# Swaps in a nanobody against bacterial glutaredoxin

Target, bacterial glutaredoxin: MSAITVYTKPTCPYCLAAKALLRSKGVAFNEISIEGDAAKTREMIERSGRRTVPQIYIGDTHVGGFDDLHALDAQGGLDTLLAATV

Starting nanobody, numbered sequentially along the chain: QVQLQESGGGLVQPGGSLRLSCAASGFTYSFDVMSWVRQAPGEGREWVSDIVDVGNLIYYADSVKGRFTIARDNVKNTLYLLMDSLKSDDTAVYYCAREVIIEELNERETYWGQGTQVTVSS

Backbone model:
């Protein structure tokens, strides 16, 4: 509920971008690597309906990938969502 | 072989300006995030700014927004931090950092410089 989760892989440039955007908001987040981890890969797919990284969760809200996070931020919605999840 | 070296620190009065440089050598990578991070005496490290290769994204901590500017010069392979309107709270050792993707090892690695002292005092 209050946790921020980012599913990632090691060689994922947009995973770096997602982490940078979240860091810019001063929030802590949990990074879950799916690389070589079938259980975490399955978890991400079942939870999100997506097979690609990154996948970002803010509380129970599935934001999506980096493009979704970036677009949400550009609209001012990311700050609102983060404030509601604190 | 891989090195980051900061310079440009010094003693400055409140309201003053400094430009920090971080010279990078030995790097041959496709994607990275370069950062400025500072550490005041007796404090933990505080993130200051990122410049992100993919998407050409730039982010600042709220405490420095509007006063600091991050830039990179790809010809000189150098990262800059232009600091204006300096306050006593900005006194710290400033480090540059670079998180890179290492394709051969399927890993990410973060490299740090040795730091440069900035002191803002009247």

All structures and outcomes here are computed predictions, which may differ from measured binding.

## Ile102Thr

The nanobody's Ile102, in CDR3, makes no consistent contact with the target. In the presence of Ile102Thr, predicted binding appears greatly diminished. The candidate has no reliable placement on the target. Contacts do not explain this, though isoleucine may support the loop's shape.

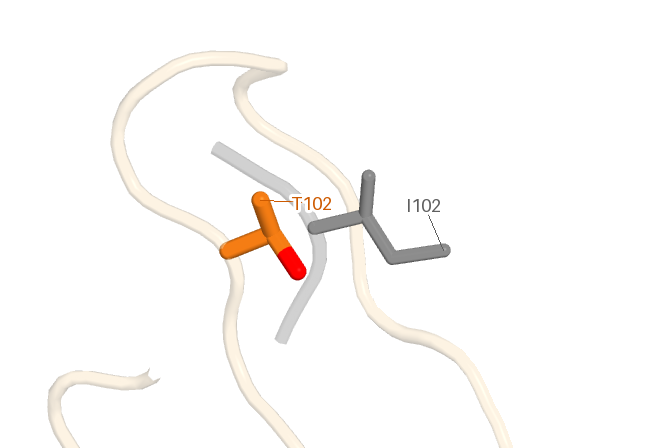
Ile102Thr, with the old side chain gray and the new one orange; target residues, blue in close-ups, are too distant to be drawn here. Throughout, dashed lines are the polar contacts of just the one model drawn; a bond that most other predictions lack is treated as absent in the text.

## Asp50Pro

Asp50 in CDR2 rests against target Ala20 and forms a salt bridge with target Arg23. Under Asp50Pro, the interface is expected to become much weaker. No convincing complex forms. Proline removes both a charge and a backbone hydrogen-bond donor, and may distort the start of CDR2.

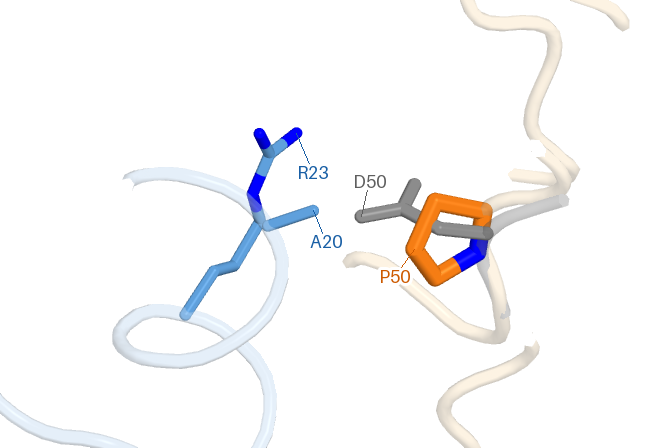
Asp50Pro laid onto the earlier pose, with target Ala20 and Arg23.

## Ile101Trp and Glu107Asn

In CDR3, Ile101 lies against target Thr11, Pro13 and Leu16, while Glu107 grazes target Pro10 and Thr11. With Ile101Trp and Glu107Asn, predicted affinity will probably fall sharply. The binding mode becomes uncertain. Tryptophan may be too bulky for the space isoleucine fills, but neither swap is tested alone.

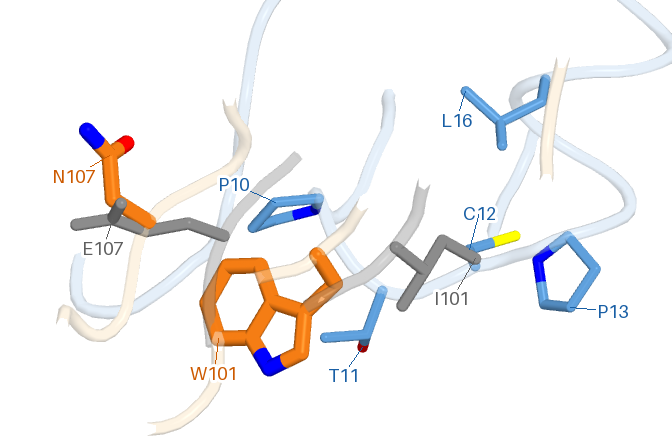
Ile101Trp and Glu107Asn, with target Pro10, Thr11, Cys12, Pro13 and Leu16.

## Asp50Glu and Tyr59Ala

Both positions are in CDR2: Asp50 meets target Ala20 and Arg23, and Tyr59 covers target Ala20, Leu21 and Ser24. In the presence of Asp50Glu and Tyr59Ala, modelled binding appears much diminished. The candidate does not dock reliably. Losing the ring probably uncovers a nonpolar patch, although the longer acid could also fit poorly.

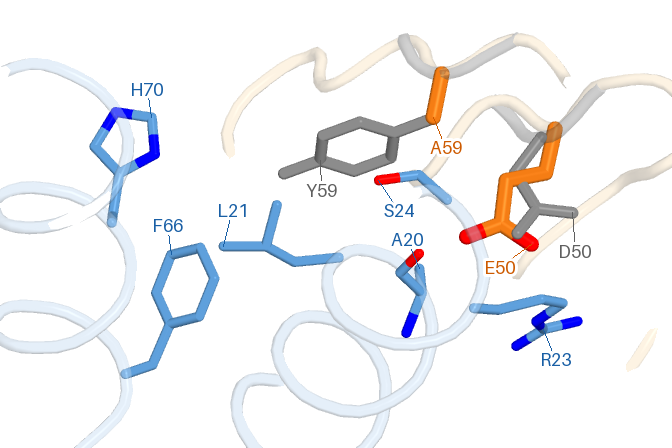
Tyr59Ala and Asp50Glu laid onto the earlier pose, near target Ala20, Leu21, Arg23 and Ser24.

## Asp50Leu and Tyr59Asp

These swaps replace the acid paired with target Arg23 and the ring over target Ala20, Leu21 and Ser24. Under Asp50Leu and Tyr59Asp, the interface is predicted to become far weaker. No trustworthy arrangement emerges. Burying a carboxylate against nonpolar side chains is a plausible cost, but cannot be separated from the leucine's effect.

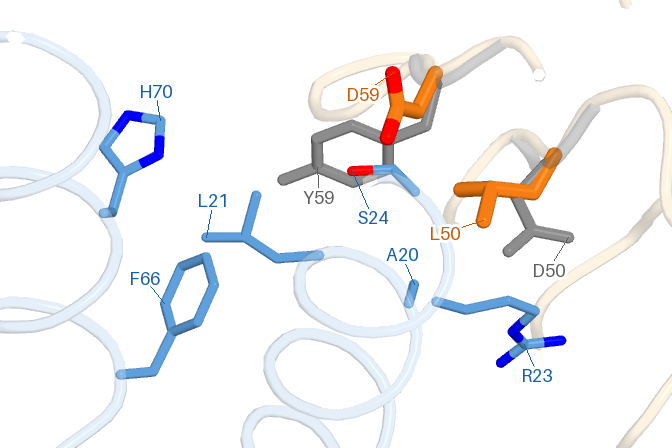
Tyr59Asp and Asp50Leu laid onto the earlier pose, near target Ala20, Leu21, Arg23 and Ser24.

## Met34Ser

Met34 in CDR1 has no persistent target contact. In the event of Met34Ser, computed affinity will probably increase, and this candidate replaces the starting design as the baseline. Ser34 makes no regular contact either, and the nanobody's Glu99 loses its salt bridge with target Lys19. The contacts leave the gain unexplained; an adjustment within the nanobody is possible.

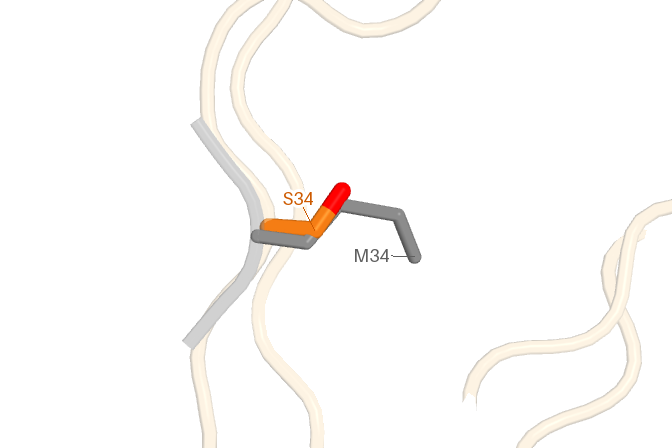
Met34Ser, with no target residue near enough to draw.

## Val54Ile and Tyr59Trp

In CDR2, Val54 touches target Pro13 and Tyr14, while Tyr59 covers target Ala20, Leu21 and Ser24. In the presence of Val54Ile and Tyr59Trp, predicted binding appears severely diminished. The complex is too uncertain to read contacts from. Enlarging both side chains may be hard to accommodate in this baseline.

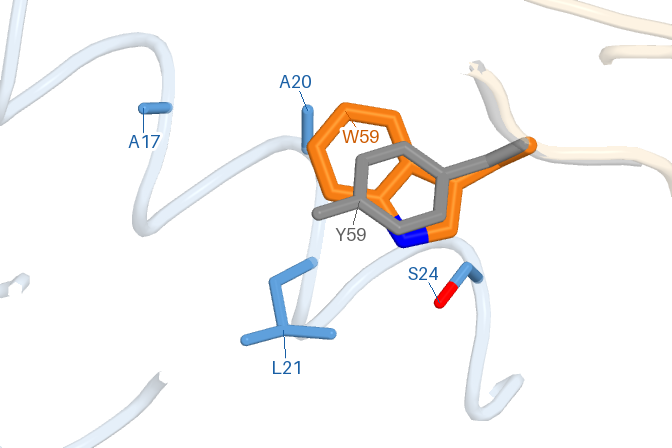
Tyr59Trp laid onto the earlier pose, with target Ala17, Ala20, Leu21 and Ser24.

## Tyr59Trp and Arg108Thr

Tyr59 in CDR2 lies over target Ala20, Leu21 and Ser24. Arg108 in CDR3 hydrogen-bonds to the target backbone at Lys9 and Pro10, leans on target Pro10 and Leu16, and pairs with target Glu31, but sits near the target's positive Lys19. Under Tyr59Trp and Arg108Thr, the interface is expected to become stronger, and both swaps join the baseline.

Trp59 spans target Ala17, Ala20, Leu21 and Phe66. Thr108 keeps the hydrogen bond to target Pro10 and the contact with Leu16, while the nanobody's Glu99 gains a salt bridge with target Arg23. Broader nonpolar coverage and relief of charge repulsion may both contribute.

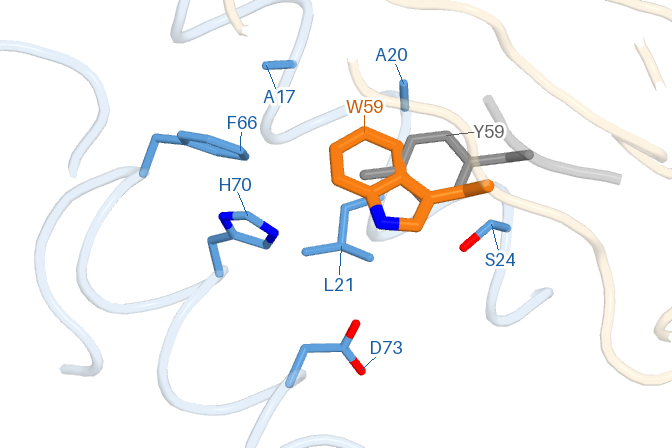
Tyr59Trp, with target residues including Ala17, Ala20, Leu21 and Phe66.

## Thr108Ala

The nanobody's Thr108 hydrogen-bonds to the backbone of target Pro10 and touches target Leu16. In the event of Thr108Ala, predicted affinity will probably decrease. Ala108 only brushes Pro10. A methyl side chain cannot donate a hydrogen bond, which likely accounts for the loss.

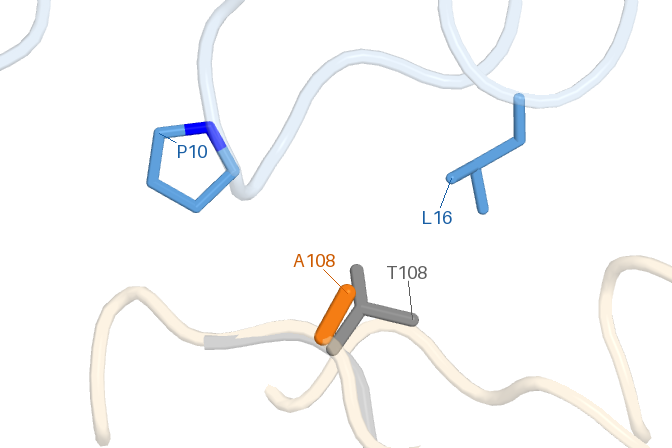
Thr108Ala, with target Pro10 and Leu16.

## Phe31His and Glu107Ile

Phe31 in CDR1 touches target Pro13 in the starting design but has no stable contact in this baseline. Glu107 skims target Pro10 and Thr11. In the presence of Phe31His and Glu107Ile, modelled binding appears enhanced, and both swaps are carried forward.

His31 settles against target Pro13, while Ile107 remains peripheral. The nanobody's Glu99 now pairs with target Lys19 as well as Arg23, and its Asp50 gives up the bridge to Arg23. The ring contact or a subtly repositioned CDR3 could be responsible.

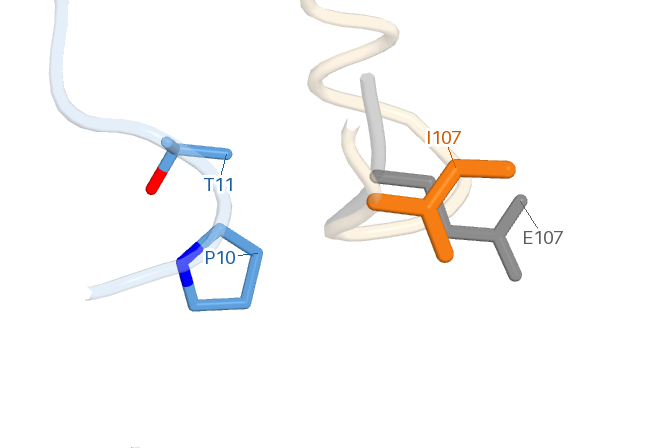
Glu107Ile, with target Pro10 and Thr11.

## Thr108Asn

The nanobody's Thr108 now engages the target only through the backbone of Pro10. Under Thr108Asn, the interface is predicted to become neither appreciably stronger nor weaker, so the baseline keeps threonine. Asn108 preserves the hydrogen bond and also rests against Pro10, although some packing on target Ala20 and Ser24 is lost elsewhere. Either small, neutral donor seems adequate.

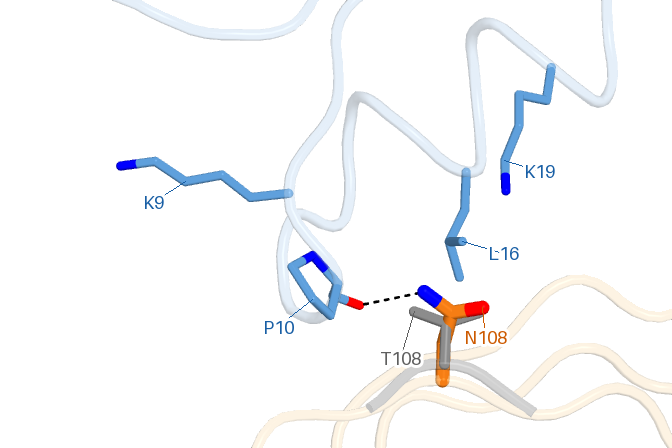
Thr108Asn, with target Lys9, Pro10, Leu16 and Lys19.

## Val33Phe and Val52Phe

Val33 in CDR1 fits against target Leu16 and Ala20, and Val52 in CDR2 against target Ala17. With Val33Phe and Val52Phe, computed affinity will probably drop steeply. The candidate finds no dependable docking position. The target's alanines let its helix approach closely, so either ring might wedge the partners apart.

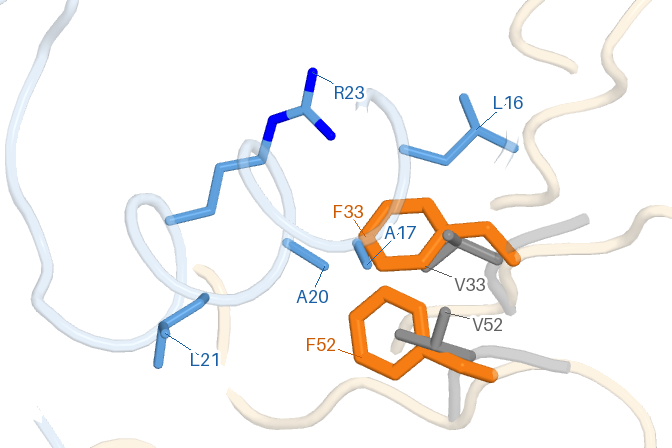
Val33Phe and Val52Phe laid onto the earlier pose, near target Leu16, Ala17 and Ala20.

## Val54Ile and Trp59Tyr

The nanobody's Val54 meets target Pro13 and Tyr14, and its Trp59 covers target Ala17, Ala20, Leu21, Ser24 and Phe66. In the presence of Val54Ile and Trp59Tyr, predicted binding appears diminished. Ile54 keeps valine's partners, whereas Tyr59 falls short of Ala17 and Phe66. The smaller ring is the likelier cause, though this pair cannot establish that.

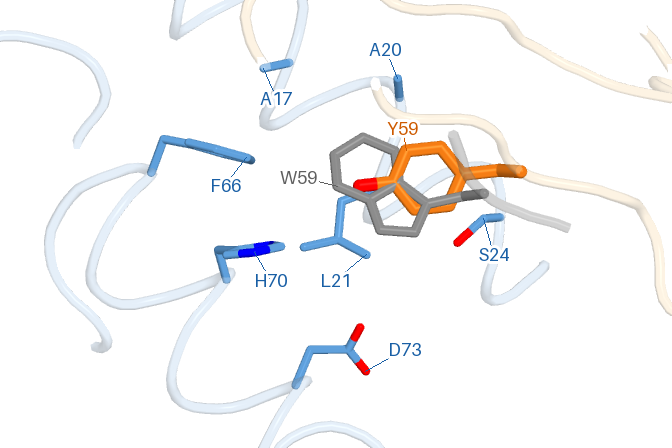
Trp59Tyr, with target residues including Ala17, Ala20, Leu21, Ser24 and Phe66.

## Val33Ile

The nanobody's Val33 sits against target Leu16 and Ala20. Under Val33Ile, the interface is expected to become much weaker. Ile33 touches the same residues, so the contacts offer no explanation. The fit may be so close that even an extra methylene causes strain.

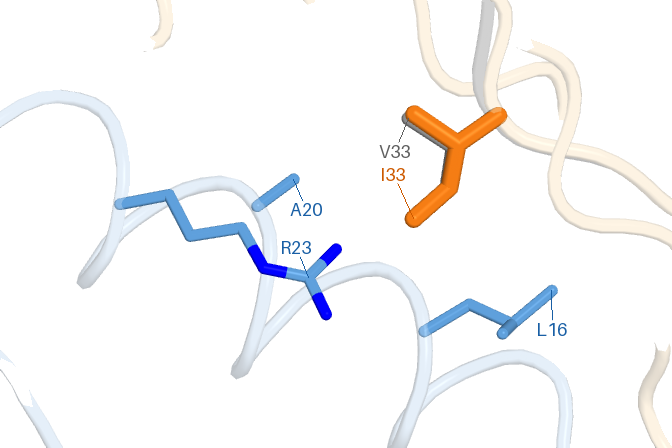
Val33Ile, with target Leu16, Ala20 and Arg23.

## Ile107Glu and Thr108Asn

In CDR3, Ile107 grazes target Pro10 and Thr11, and Thr108 hydrogen-bonds to the Pro10 backbone. In the event of Ile107Glu with Thr108Asn, predicted affinity will probably decrease greatly. Glu107 is just as peripheral, Asn108 keeps the hydrogen bond, and target Arg23 switches from the nanobody's Glu99 to Asp50.

Since Thr108Asn alone changes little, Ile107Glu is the likely cause, at least in this pairing. Another negative charge may unsettle an already acidic CDR3.

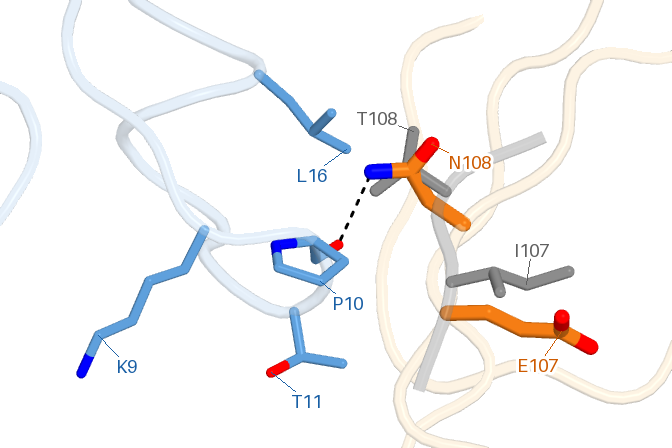
Thr108Asn and Ile107Glu, with target Lys9, Pro10, Thr11 and Leu16.

## His31Tyr and Trp59Val

The nanobody's His31 rests on target Pro13, and its Trp59 spans target Ala17, Ala20, Leu21, Ser24 and Phe66. In the presence of His31Tyr and Trp59Val, modelled binding appears sharply diminished. Tyr31 holds no lasting contact, Val59 reaches only target Ser24, and Glu99 loses target Leu16 and Lys19. Reduced nonpolar coverage probably matters, but either swap may contribute.

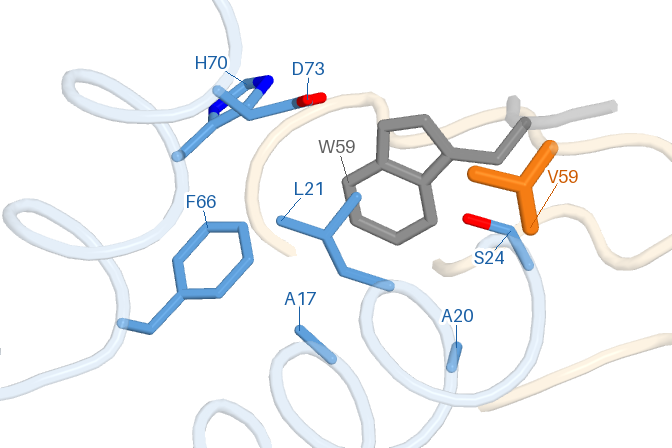
Trp59Val, with target residues including Ala17, Ala20, Leu21, Ser24 and Phe66.

## Trp59Tyr

This candidate changes only Trp59, whose ring extends from the target helix bearing Ala17 and Leu21 across to target Phe66. Under Trp59Tyr, the interface is predicted to become weaker. Tyr59 retains target Ala20, Leu21 and Ser24 but loses Ala17 and Phe66. This isolates a benefit of tryptophan, probably its reach, and suggests that Val54Ile is not needed to explain the earlier decline alongside Trp59Tyr.

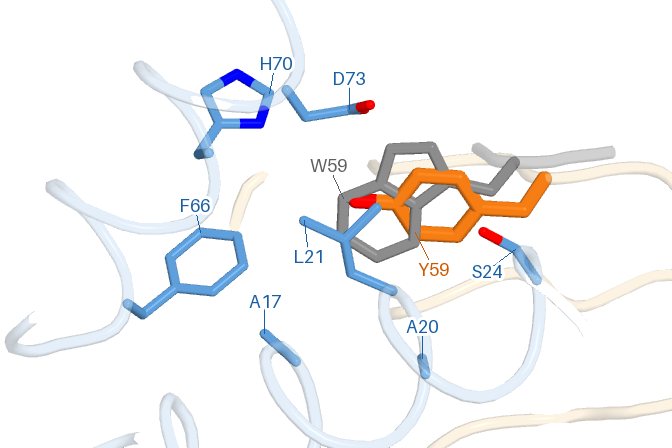
Trp59Tyr, with target Ala17, Ala20, Leu21, Ser24, Phe66, His70 and Asp73.

## Glu99His and Glu103Phe

In CDR3, Glu99 lies against target Leu16 and forms salt bridges with target Lys19 and Arg23, while Glu103 only skims target Thr11. In the event of Glu99His and Glu103Phe, predicted affinity will probably decrease greatly. The candidate cannot be placed on the target with any certainty. A largely neutral histidine is probably a poor substitute for an acid that pairs with two positive side chains, though the phenylalanine at 103 may also contribute.

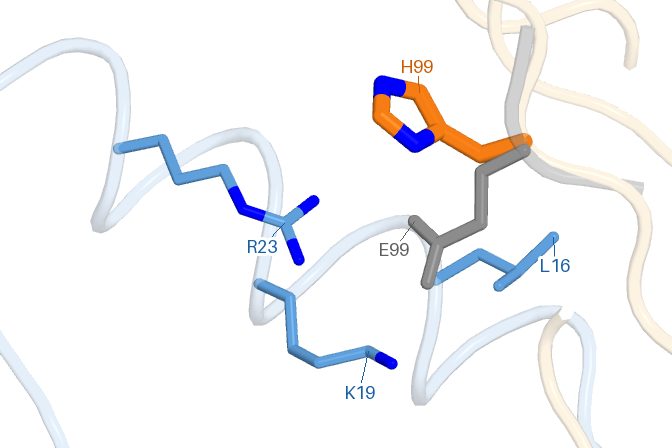
Glu99His laid onto the earlier pose, with target Leu16, Lys19 and Arg23.

## Phe31His, Met34Ser, Tyr59Trp, Glu107Ile and Arg108Thr together

The best design overall carries these swaps. It is predicted to bind far better than the starting nanobody, with a confidently modelled interface.

Final sequence: QVQLQESGGGLVQPGGSLRLSCAASGFTYSHDVSSWVRQAPGEGREWVSDIVDVGNLIWYADSVKGRFTIARDNVKNTLYLLMDSLKSDDTAVYYCAREVIIEELNITETYWGQGTQVTVSS

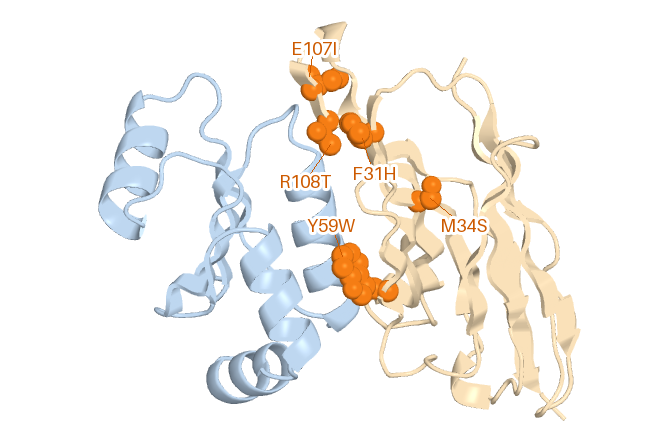
The final complex, with the target pale blue, the nanobody pale orange and side chains that differ from the start as orange spheres.

The predictions favor a close, largely nonpolar fit along the target helix from Pro13 to Ser24. On the binder, position 59 wants tryptophan's broad ring, which also reaches target Phe66 alongside the binder's Leu57. Compact aliphatic side chains at 33, 52, 54 and 101 cover much of the remaining helix face, with His31 against target Pro13, Asp50 against target Ala20 and framework Trp47 against target Arg23.

In CDR3, they favor an acid at 99 for target Lys19 and Arg23, Asn106 for a hydrogen bond to target Glu35, and a small, neutral donor at 108 for the backbone of target Pro10. The binder's Ser34 and probably Ile107 help despite little or no direct contact.

The predictions disfavor enlarging Val33, shrinking Trp59, and placing proline at 50, threonine at 102 or alanine at 108. Glutamate at 107 is probably costly too. Bulky rings at 52, 101 or 103, histidine at 99 and other replacements for Asp50 warrant caution, although that evidence comes only from paired swaps.